The target was ribosome-binding factor A from Stutzerimonas stutzeri, a bacterial protein that helps the small ribosomal subunit mature. The site lay along a helix near its C-terminus and on the neighbouring surface, which included part of a β-sheet.

Target sequence: MAKEFSRTQRIGDQMQRELALLIQREIKDPRLGLITITAVDVSRDLSHAKIFITIMGQDDDQEAIKGNLRILNDAAGFLRMQLGKSMKLRTVPQLHFNYDASIRRGVELSSLIERAVAEDRKHSDERGE

The starting design was a helical minibinder of 78 residues: QIPFGDFLLMQLIAPEPDKKAFFDYFEKAGFTLRALRILKKFLKERIKIKGNSSKGQKYKIILEITKEYFKILKKALQ

Folding the sequences together gives this model.
């Protein structure tokens, strides 16, 4: 019970690391952007894994996102086979690549935080005069 | 110092959120109580959306780290 939950998390974390290397090294399609894997959610029966990605510089371009996902999902069988060799798993989850829309919110968060810090520092400096 | 959103992304893709790294970032970037409240609000919203997923669990850990630093900073400003 607790071991199953911990096991799927460990497998997901290892898949995230291994897939990042495999995509960089093995997928030679020049249309593929700079992929960052942000999460891997493995089903409890280990039959499927959702792979969440972002694409540097293309996160506001829906056609580019669709194109990158198509390339990755078309390569999913190949990547699954390579994972089986590198992770030495008897059963490797089927891979499903999905876009992680939360990255745009990260940019907005950075802006809000930077503004708040700057305003608070300004008030502190003015008090000292 | 890298933007906080990029730092947060690096922490989310790492195996486990690193409390020391967050505290070091907050101190160096000069996070105020207001900035920490903004971050807490953001994390609570992401937890609602992600629930019990792997990413949701990491957001919960980061929220606890943020709350801890908030208490420390609030006490230091008294």
């Amino acid at each position: 019970m607790a071991k199953e939950f911990s096991r799927t998390q460990r497998i997901g974390d290892q898949m995230q690391r291994e897939l990042a290397l495999l995509i960089q090294r093995e997928i030679k399609d020049p249309r593929l952007g700079l992929i960052t894997i942000t999460a891997v959610d493995v089903s409890r029966d280990l039959s499927h894994a959702k792979i969440f990605i972002t694409i540097m510089g293309q996160d506001d371009d829906q056609e580019a996102i669709k194109g990158n996902l198509r390339i990755l999902n078309d390569a999913a069988g190949f990547l699954r086979m390579q994972l089986g060799k590198s992770m030495k798993l008897r059963t490797v989850p089927q891979l499903h690549f999905n876009y992680d829309a939360s990255i745009r919110r990260g940019v907005e968060l950075s802006s809000l935080i930077e503004r708040a810090v700057a305003e608070d520092r300004k008030h502190s400096d003015e008090r000292g005069e | 110092q890298i933007p906080f959103g990029d730092f947060l992304l690096m922490q989310l893709i790492a195996p486990e959120p690193d409390k020391k790294a967050f505290f070091d970032y907050f101190e160096k970037a000069g996070f105020t109580l207001r900035a920490l409240r903004i971050l807490k609000k953001f994390l609570k919203e992401r937890i609602k959306i992600k629930g019990n997923s792997s990413k949701g669990q990491k957001y919960k850990i980061i929220l606890e780290i943020t709350k801890e630093y908030f208490k420390i900073l609030k006490k230091a400003l008294q």

All structures and outcomes here were computed rather than measured, so real binding may differ.

In the starting model, binder Phe4, Phe31, Ile38 and Phe42 covered a hydrophobic stripe formed by Leu109, Leu112 and Ile113 of the target helix, with polar contacts at either end. Each design made one or more swaps in the template, meaning the best binder so far.

Swapping binder Arg34 to Ile, in the third helix, was predicted to destabilize the complex. The arginine had formed a salt bridge with target Asp120 and lain against Ala116, hydrogen bonding to its backbone. Isoleucine can make neither polar interaction, which probably explained why the variant had no reliable placement on the target.

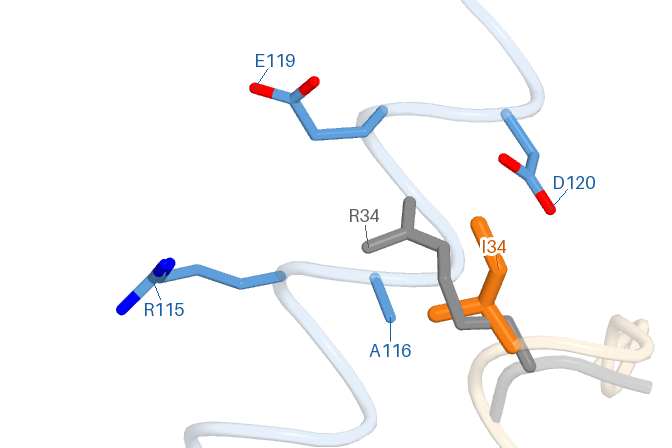
Binder Arg34 to Ile, with the old side chain in gray, the new one in orange, and target Arg115, Ala116, Glu119 and Asp120 in blue. In every panel, a dashed line is a polar contact in that particular model; only those that persist from model to model count as bonds in the text.

A design combining Ile13 to Glu, Gly30 to Ala and Ala35 to Glu was predicted to bind much more weakly. Binder Ile13, in the first helix, had rested on target Thr38, while loop residue Gly30 and third-helix Ala35 had grazed the target helix around Val117. No dependable complex emerged. Placing carboxylates against largely nonpolar surface may have been costly, but the swaps were not separated.

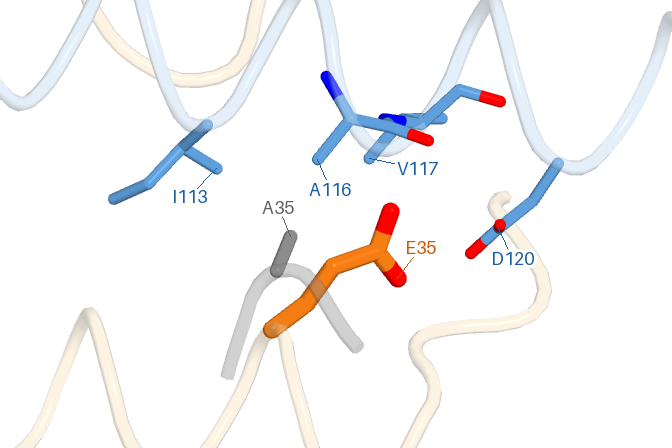
Binder Ala35 to Glu beside target Ile113, Ala116, Val117 and Asp120.

With Ala29 to Phe, Phe31 to Tyr and Arg34 to His together, predicted binding was weaker. In the template, second-helix Ala29 had lightly met target Val117 and Arg121, loop residue Phe31 had covered Ile113, and Arg34 had paired with Asp120. The variant's position was uncertain. A shorter, mostly neutral histidine would struggle to keep that salt bridge, although the other swaps could also have contributed.

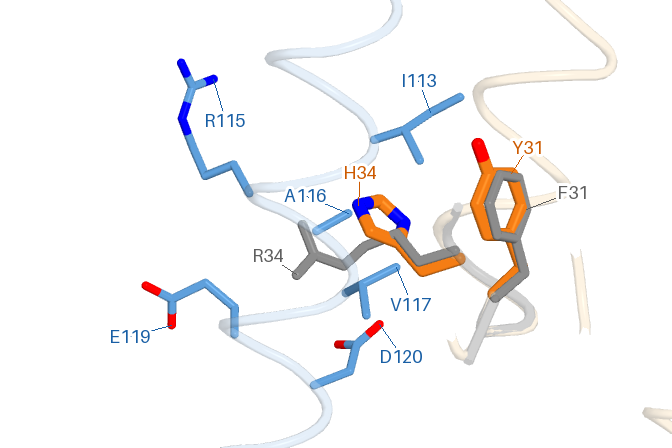
Binder Arg34 to His and Phe31 to Tyr, overlaid on the template's pose near target Ile113, Ala116 and Asp120.

Changing Phe42 to Ile in the binder's third helix weakened predicted binding. The ring had lain across target Arg105 and Leu109, and without it the binder found no clear docking position. Isoleucine is also hydrophobic, so shape or reach seemed to matter here.

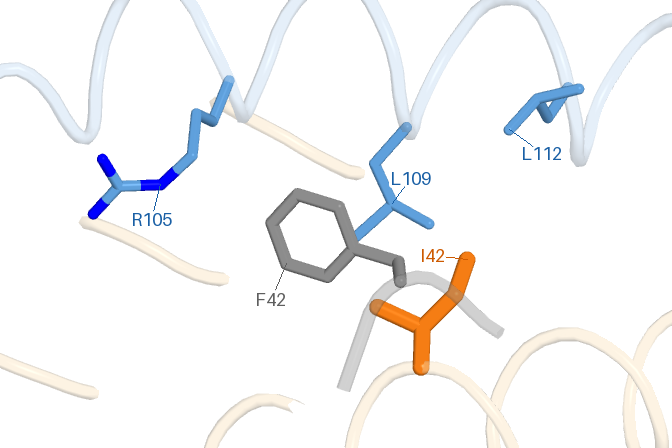
Binder Phe42 to Ile with target Arg105, Leu109 and Leu112.

The swap of Ala35 to Ser was predicted to destabilize the complex. The binder's methyl group had sat at the edge of target Ile113, Ala116 and Val117. The new contacts could not be modelled with confidence, but a hydroxyl is a poor match for such nonpolar surroundings, and serine favors a helix less than alanine does.

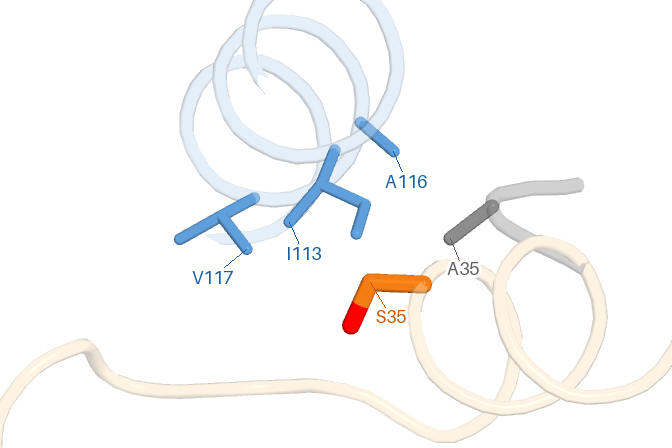
Binder Ala35 to Ser facing target Ile113, Ala116 and Val117.

Leu12 to Phe, in the binder's first helix, left predicted binding about the same. Leucine had made no consistent contact, and the larger ring only brushed target Gln16 and Thr38, apparently too lightly to matter. The swap was not kept.

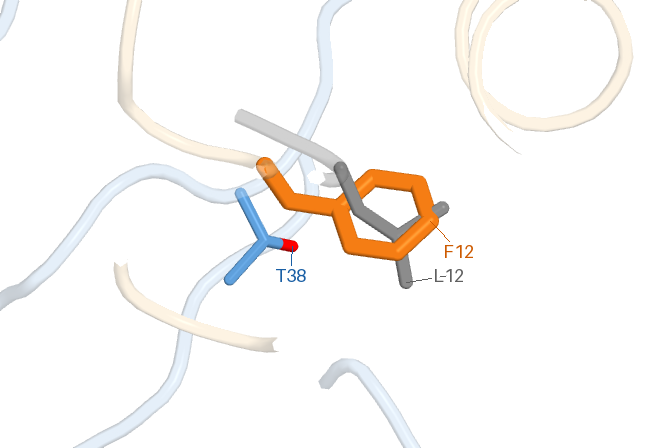
Binder Leu12 to Phe near target Thr38.

The design carrying Pro15 to Leu was predicted to bind far more weakly. This binder loop residue had no lasting contact with the target, so contacts did not explain the result or the variant's uncertain placement. Proline restricts the backbone and may have held the turn after the first helix in shape.

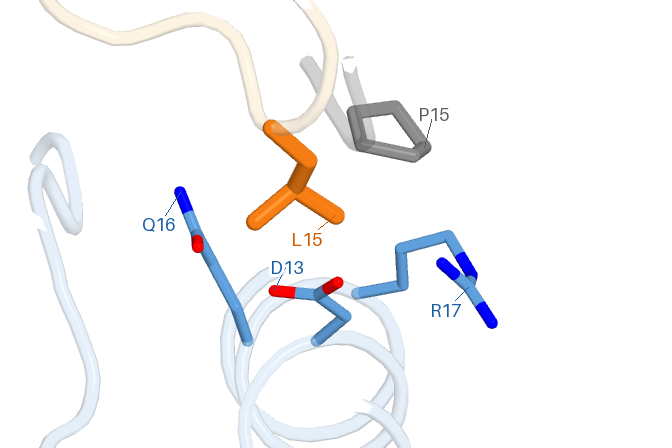
Binder Pro15 to Leu, overlaid on the template's pose, with target Asp13, Gln16 and Arg17.

Exchanging Thr32 to Val, in the loop before the binder's third helix, made predicted binding weaker. Threonine had sat against target Asp120 and hydrogen bonded to it, whereas the variant had no well-defined pose. Valine is nearly the same shape with a methyl in place of the hydroxyl, which pointed to the hydrogen bond as the useful feature.

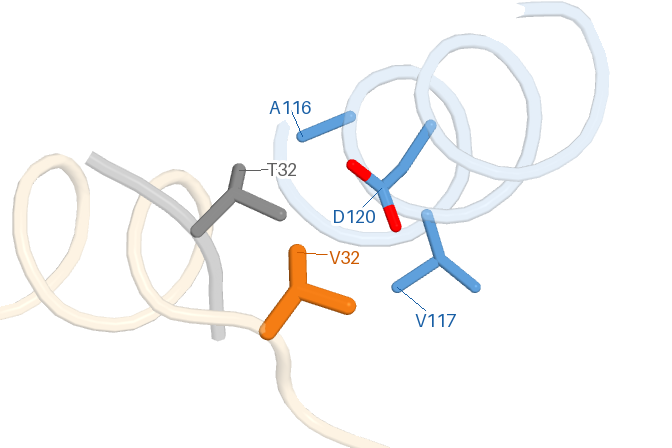
Binder Thr32 to Val beside target Ala116, Val117 and Asp120.

Leu39 to Met, in the third helix, was predicted to destabilize the complex. The binder's leucine had only skimmed target Leu109 and Ile113, and the variant could not be placed reliably. Such marginal contacts explained little, although a more flexible methionine might have supported the neighbouring interface residues less well.

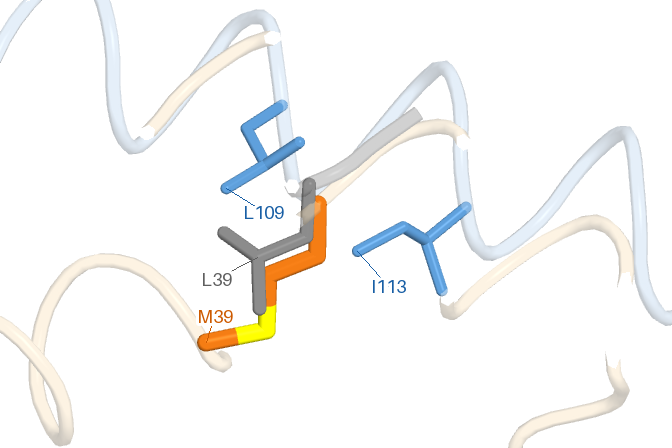
Binder Leu39 to Met with target Leu109 and Ile113.

After the swap of Ala35 to Tyr, predicted binding was much weaker. Where the binder's alanine had just reached target Ile113, Ala116 and Val117, tyrosine gave no credible arrangement. There was probably no room for a ring between the helices. Together with the serine result, this suggested a need for something both small and nonpolar.

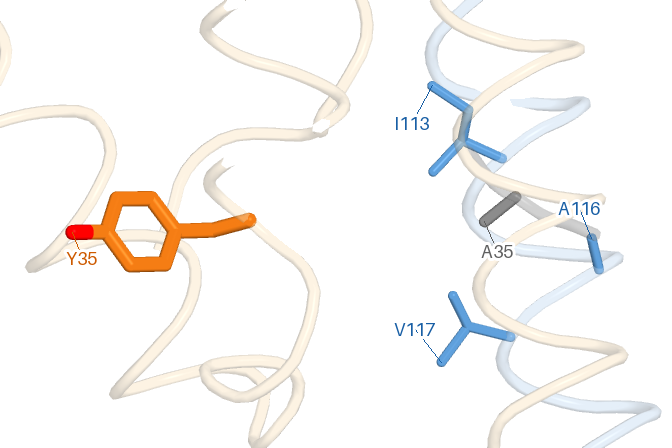
Binder Ala35 to Tyr, overlaid on the template's pose against target Ile113, Ala116 and Val117.

Combining Leu12 to Tyr, Thr32 to His and Ala35 to Leu was predicted to destabilize the complex greatly. Binder Leu12 had lacked a steady partner, but the other swaps removed the hydroxyl that bonded to target Asp120 and added bulk beside Ala116 and Val117. Either could have contributed to the loss of a defined pose, in line with the single swaps at those positions.

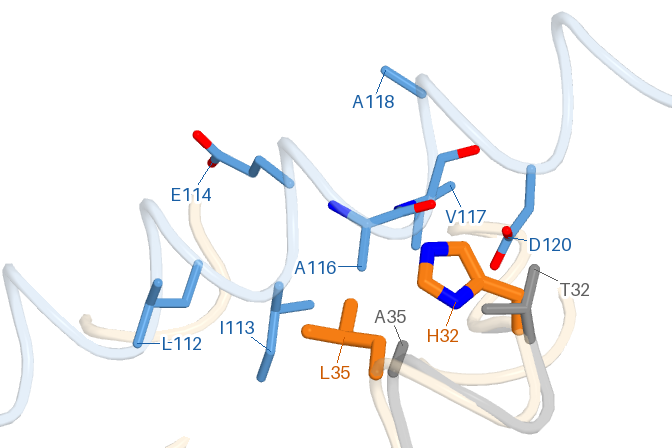
Binder Thr32 to His and Ala35 to Leu, overlaid on the template's pose near target Ile113, Ala116, Val117 and Asp120.

A design with Gly5 to Leu, Ala29 to Ser and Glu45 to Lys was predicted to bind more weakly. Gly5, in the binder's first helix, had made a backbone hydrogen bond to target Ser110, while Ala29 had made only glancing contact and third-helix Glu45 none that persisted. Leucine may have obstructed the close approach to Ser110, but the combined swaps and an unresolved pose left the cause open.

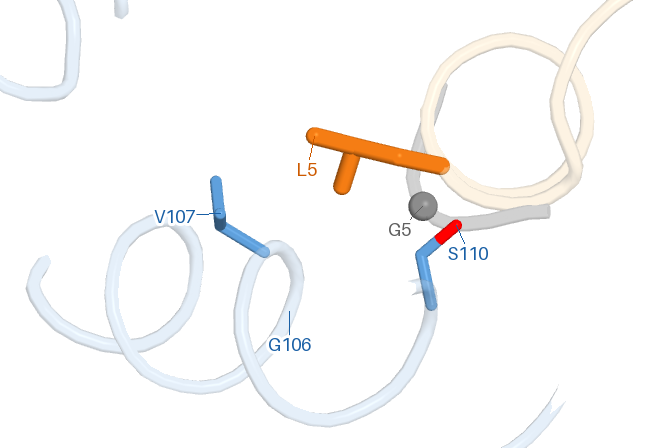
Binder Gly5 to Leu beside target Gly106, Val107 and Ser110.

Swapping Phe42 to His was predicted to stabilize the complex. The binder's histidine stayed against target Leu109 but no longer packed against Arg105, so no added contact explained the gain. Unlike isoleucine, it preserved a flat ring, and its greater polarity may have suited the boundary between the hydrophobic stripe and charged surface. This design became the template.

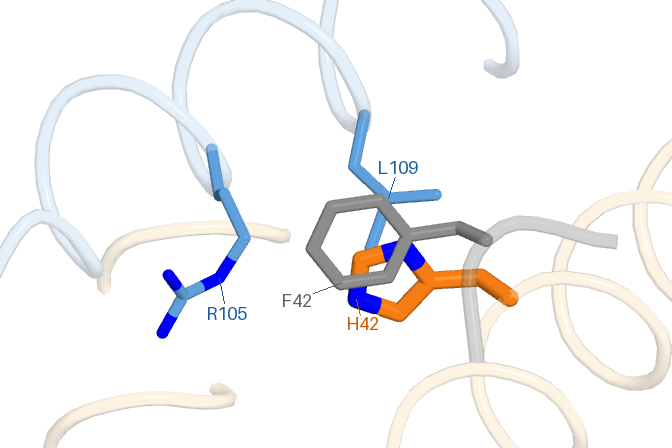
Binder Phe42 to His with target Arg105 and Leu109.

With Pro3 to Ser, Lys50 to Phe and Gln57 to Asn added, predicted binding was much stronger. Binder Ser3, like the proline, hardly met target Ser110. At the end of the third helix, Lys50 had only grazed target Phe52, whereas Phe50 settled against Ala39, Phe52 and Asp100. In the fourth helix, Asn57 hydrogen bonded to target Gln9, where glutamine had found no regular partner.

Elsewhere, binder His42 now packed against target Arg105, and binder Arg46 gained a salt bridge to Asp100 and a hydrogen bond to Ser102. An aromatic ring covering nonpolar sheet surface plausibly supplied a second anchor, although no swap was tested alone. All three were carried into the new template.

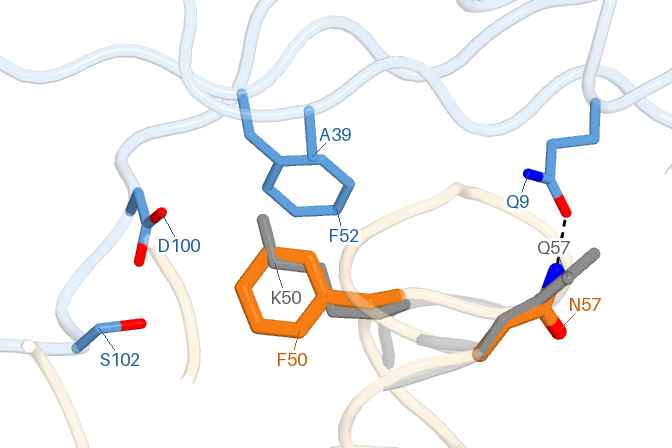
Binder Lys50 to Phe and Gln57 to Asn, with the earlier binder overlaid on the new pose, near target Gln9, Ala39, Phe52 and Asp100.

Lys55 to Arg, in the binder's fourth helix, weakened predicted binding. Lysine had lain on target Ala39, paired with Asp100 and hydrogen bonded to Ser102. Arginine kept only the salt bridge, suggesting that its broad guanidinium group fitted this spot less well despite carrying the same charge.

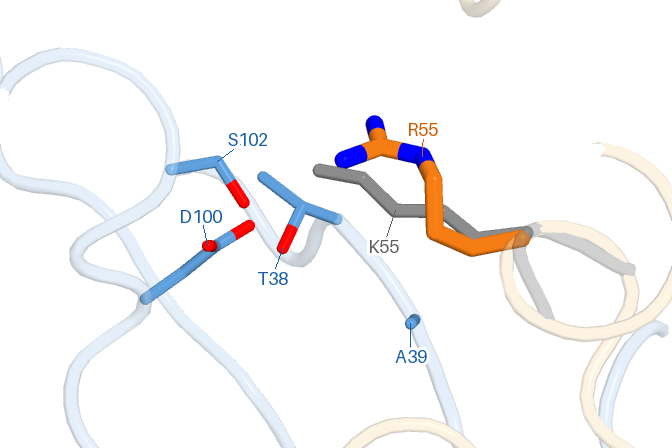
Binder Lys55 to Arg among target Thr38, Ala39, Asp100 and Ser102.

The design with Phe4 to Met was predicted to bind about as tightly as the template. From the binder's first helix, methionine covered target Leu109 and Ile113 just as the ring had, and binder Ile38 gained contact with Ile113. A sizeable hydrophobic side chain seemed sufficient here. The template retained Phe4.

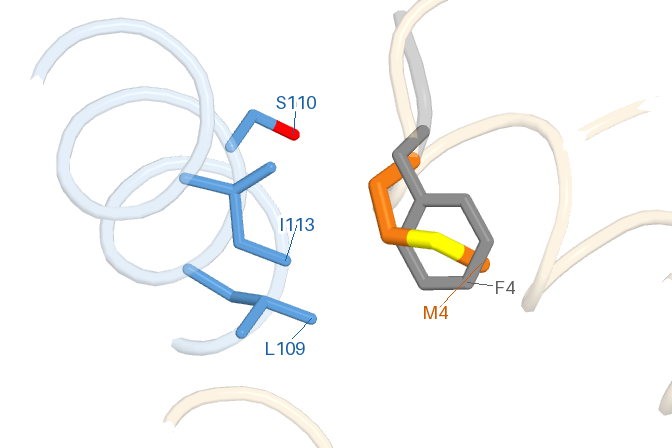
Binder Phe4 to Met against target Leu109, Ser110 and Ile113.

Changing His42 to Val was predicted to destabilize the complex markedly. Valine still met target Leu109 but not Arg105. Binder Arg46 lost its salt bridge to Asp100, and binder Leu9 and Ile38 came away from target Ile103 and Leu112, although Phe50 gained contact with target Ser102. As with isoleucine earlier, a β-branched side chain appeared to be a poor substitute for a ring, perhaps altering how the whole helix sat.

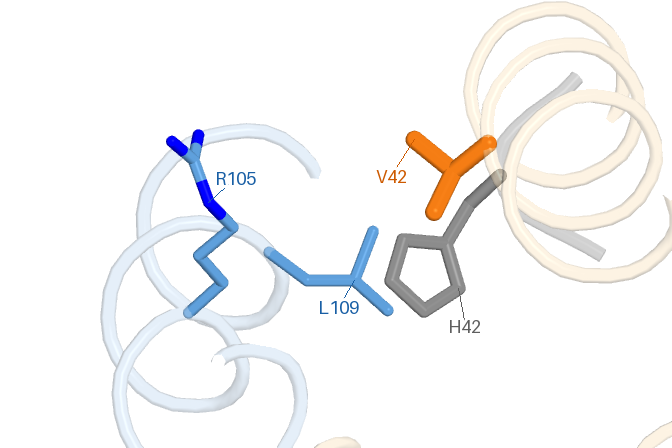
Binder His42 to Val with target Arg105 and Leu109.

When Phe31 to His, Gly51 to Asn and Ser53 to Asn were made together in the binder's loops, predicted binding was far weaker. His31 remained on target Ile113, and Asn51, like glycine, scarcely reached Asp41. Ser53 had fitted against target Asp41, whereas Asn53 only brushed it along with Gln9, Ala39 and Val40. Binder Asn52 gained a hydrogen bond to the backbone of target Val42, but binder Leu9 and Lys55 lost their packing on Ile103 and Ala39. A polar ring on the hydrophobic stripe, a reshaped loop, or both could have been responsible.

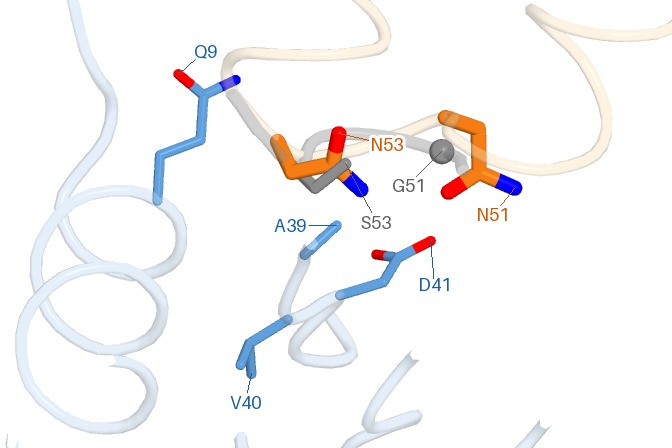
Binder Ser53 to Asn and Gly51 to Asn near target Gln9, Ala39, Val40 and Asp41.

Arg46 to Tyr, in the binder's third helix, gave a design predicted to bind more weakly. Arginine had bonded to target Asp100 and Ser102 while lying against the like-charged Arg105. Tyrosine removed that repulsion, packed against Ser102 and Arg105, and hydrogen bonded to the Ser102 backbone, while binder Phe50 also reached Ser102. However, the salt bridge disappeared, as did the contacts of binder Leu9 and Ile38 with target Ile103 and Leu112. Those losses apparently outweighed the gains.

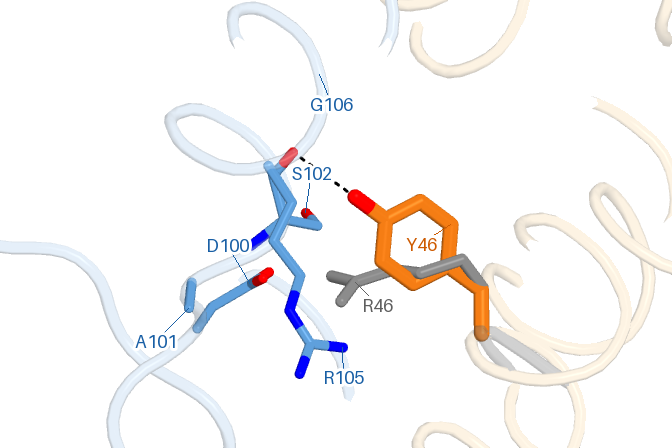
Binder Arg46 to Tyr beside target Asp100, Ser102 and Arg105.

The best design overall carried Pro3 to Ser, Phe42 to His, Lys50 to Phe and Gln57 to Asn. It was predicted to bind much more tightly than the start, and its interface was modelled with confidence.

Final sequence: QISFGDFLLMQLIAPEPDKKAFFDYFEKAGFTLRALRILKKHLKERIKIFGNSSKGNKYKIILEITKEYFKILKKALQ

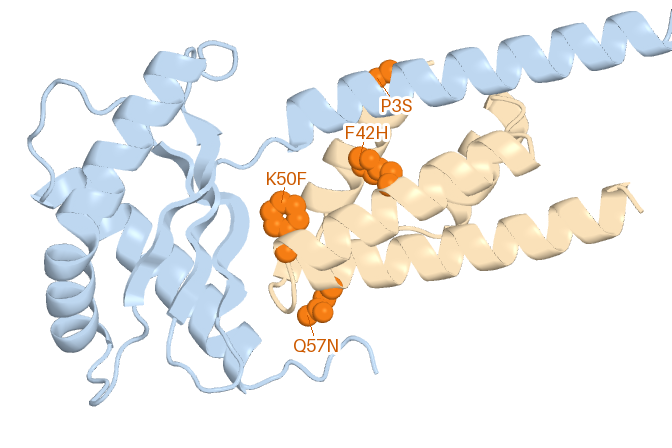
The whole final complex, with the target in pale blue, the binder in pale orange and the side chains that differ from the start as orange spheres.

Along the target helix, the predictions favored hydrophobic cover for Leu109, Leu112 and Ile113, supplied by binder Phe4, Phe31 and Ile38, with methionine an even trade at position 4. Binder Leu9 covered target Ile103, and Gly5 lay close to Ser110. Position 42 did best with a flat ring, particularly histidine, and position 35 with alanine. Near target Asp120, the favored groups were the hydroxyl of binder Thr32 and the charged side chain of Arg34.

Toward the sheet, the predictions favored Arg46 and Lys55 as partners for target Asp100 and Ser102. They also favored the combination that put binder Phe50 on target Ala39 and Phe52 and Asn57 beside Gln9, with the small polar binder residues 52 to 54 meeting target Asp41, Gln9 and Asp13. The changes to avoid, by these predictions, were bulk or polarity at binder position 35, β-branching at 42, loss of the polar partners for target Asp100 and Asp120, and leucine in place of Pro15. Even the conservative swaps Leu39 to Met and Lys55 to Arg weakened predicted binding.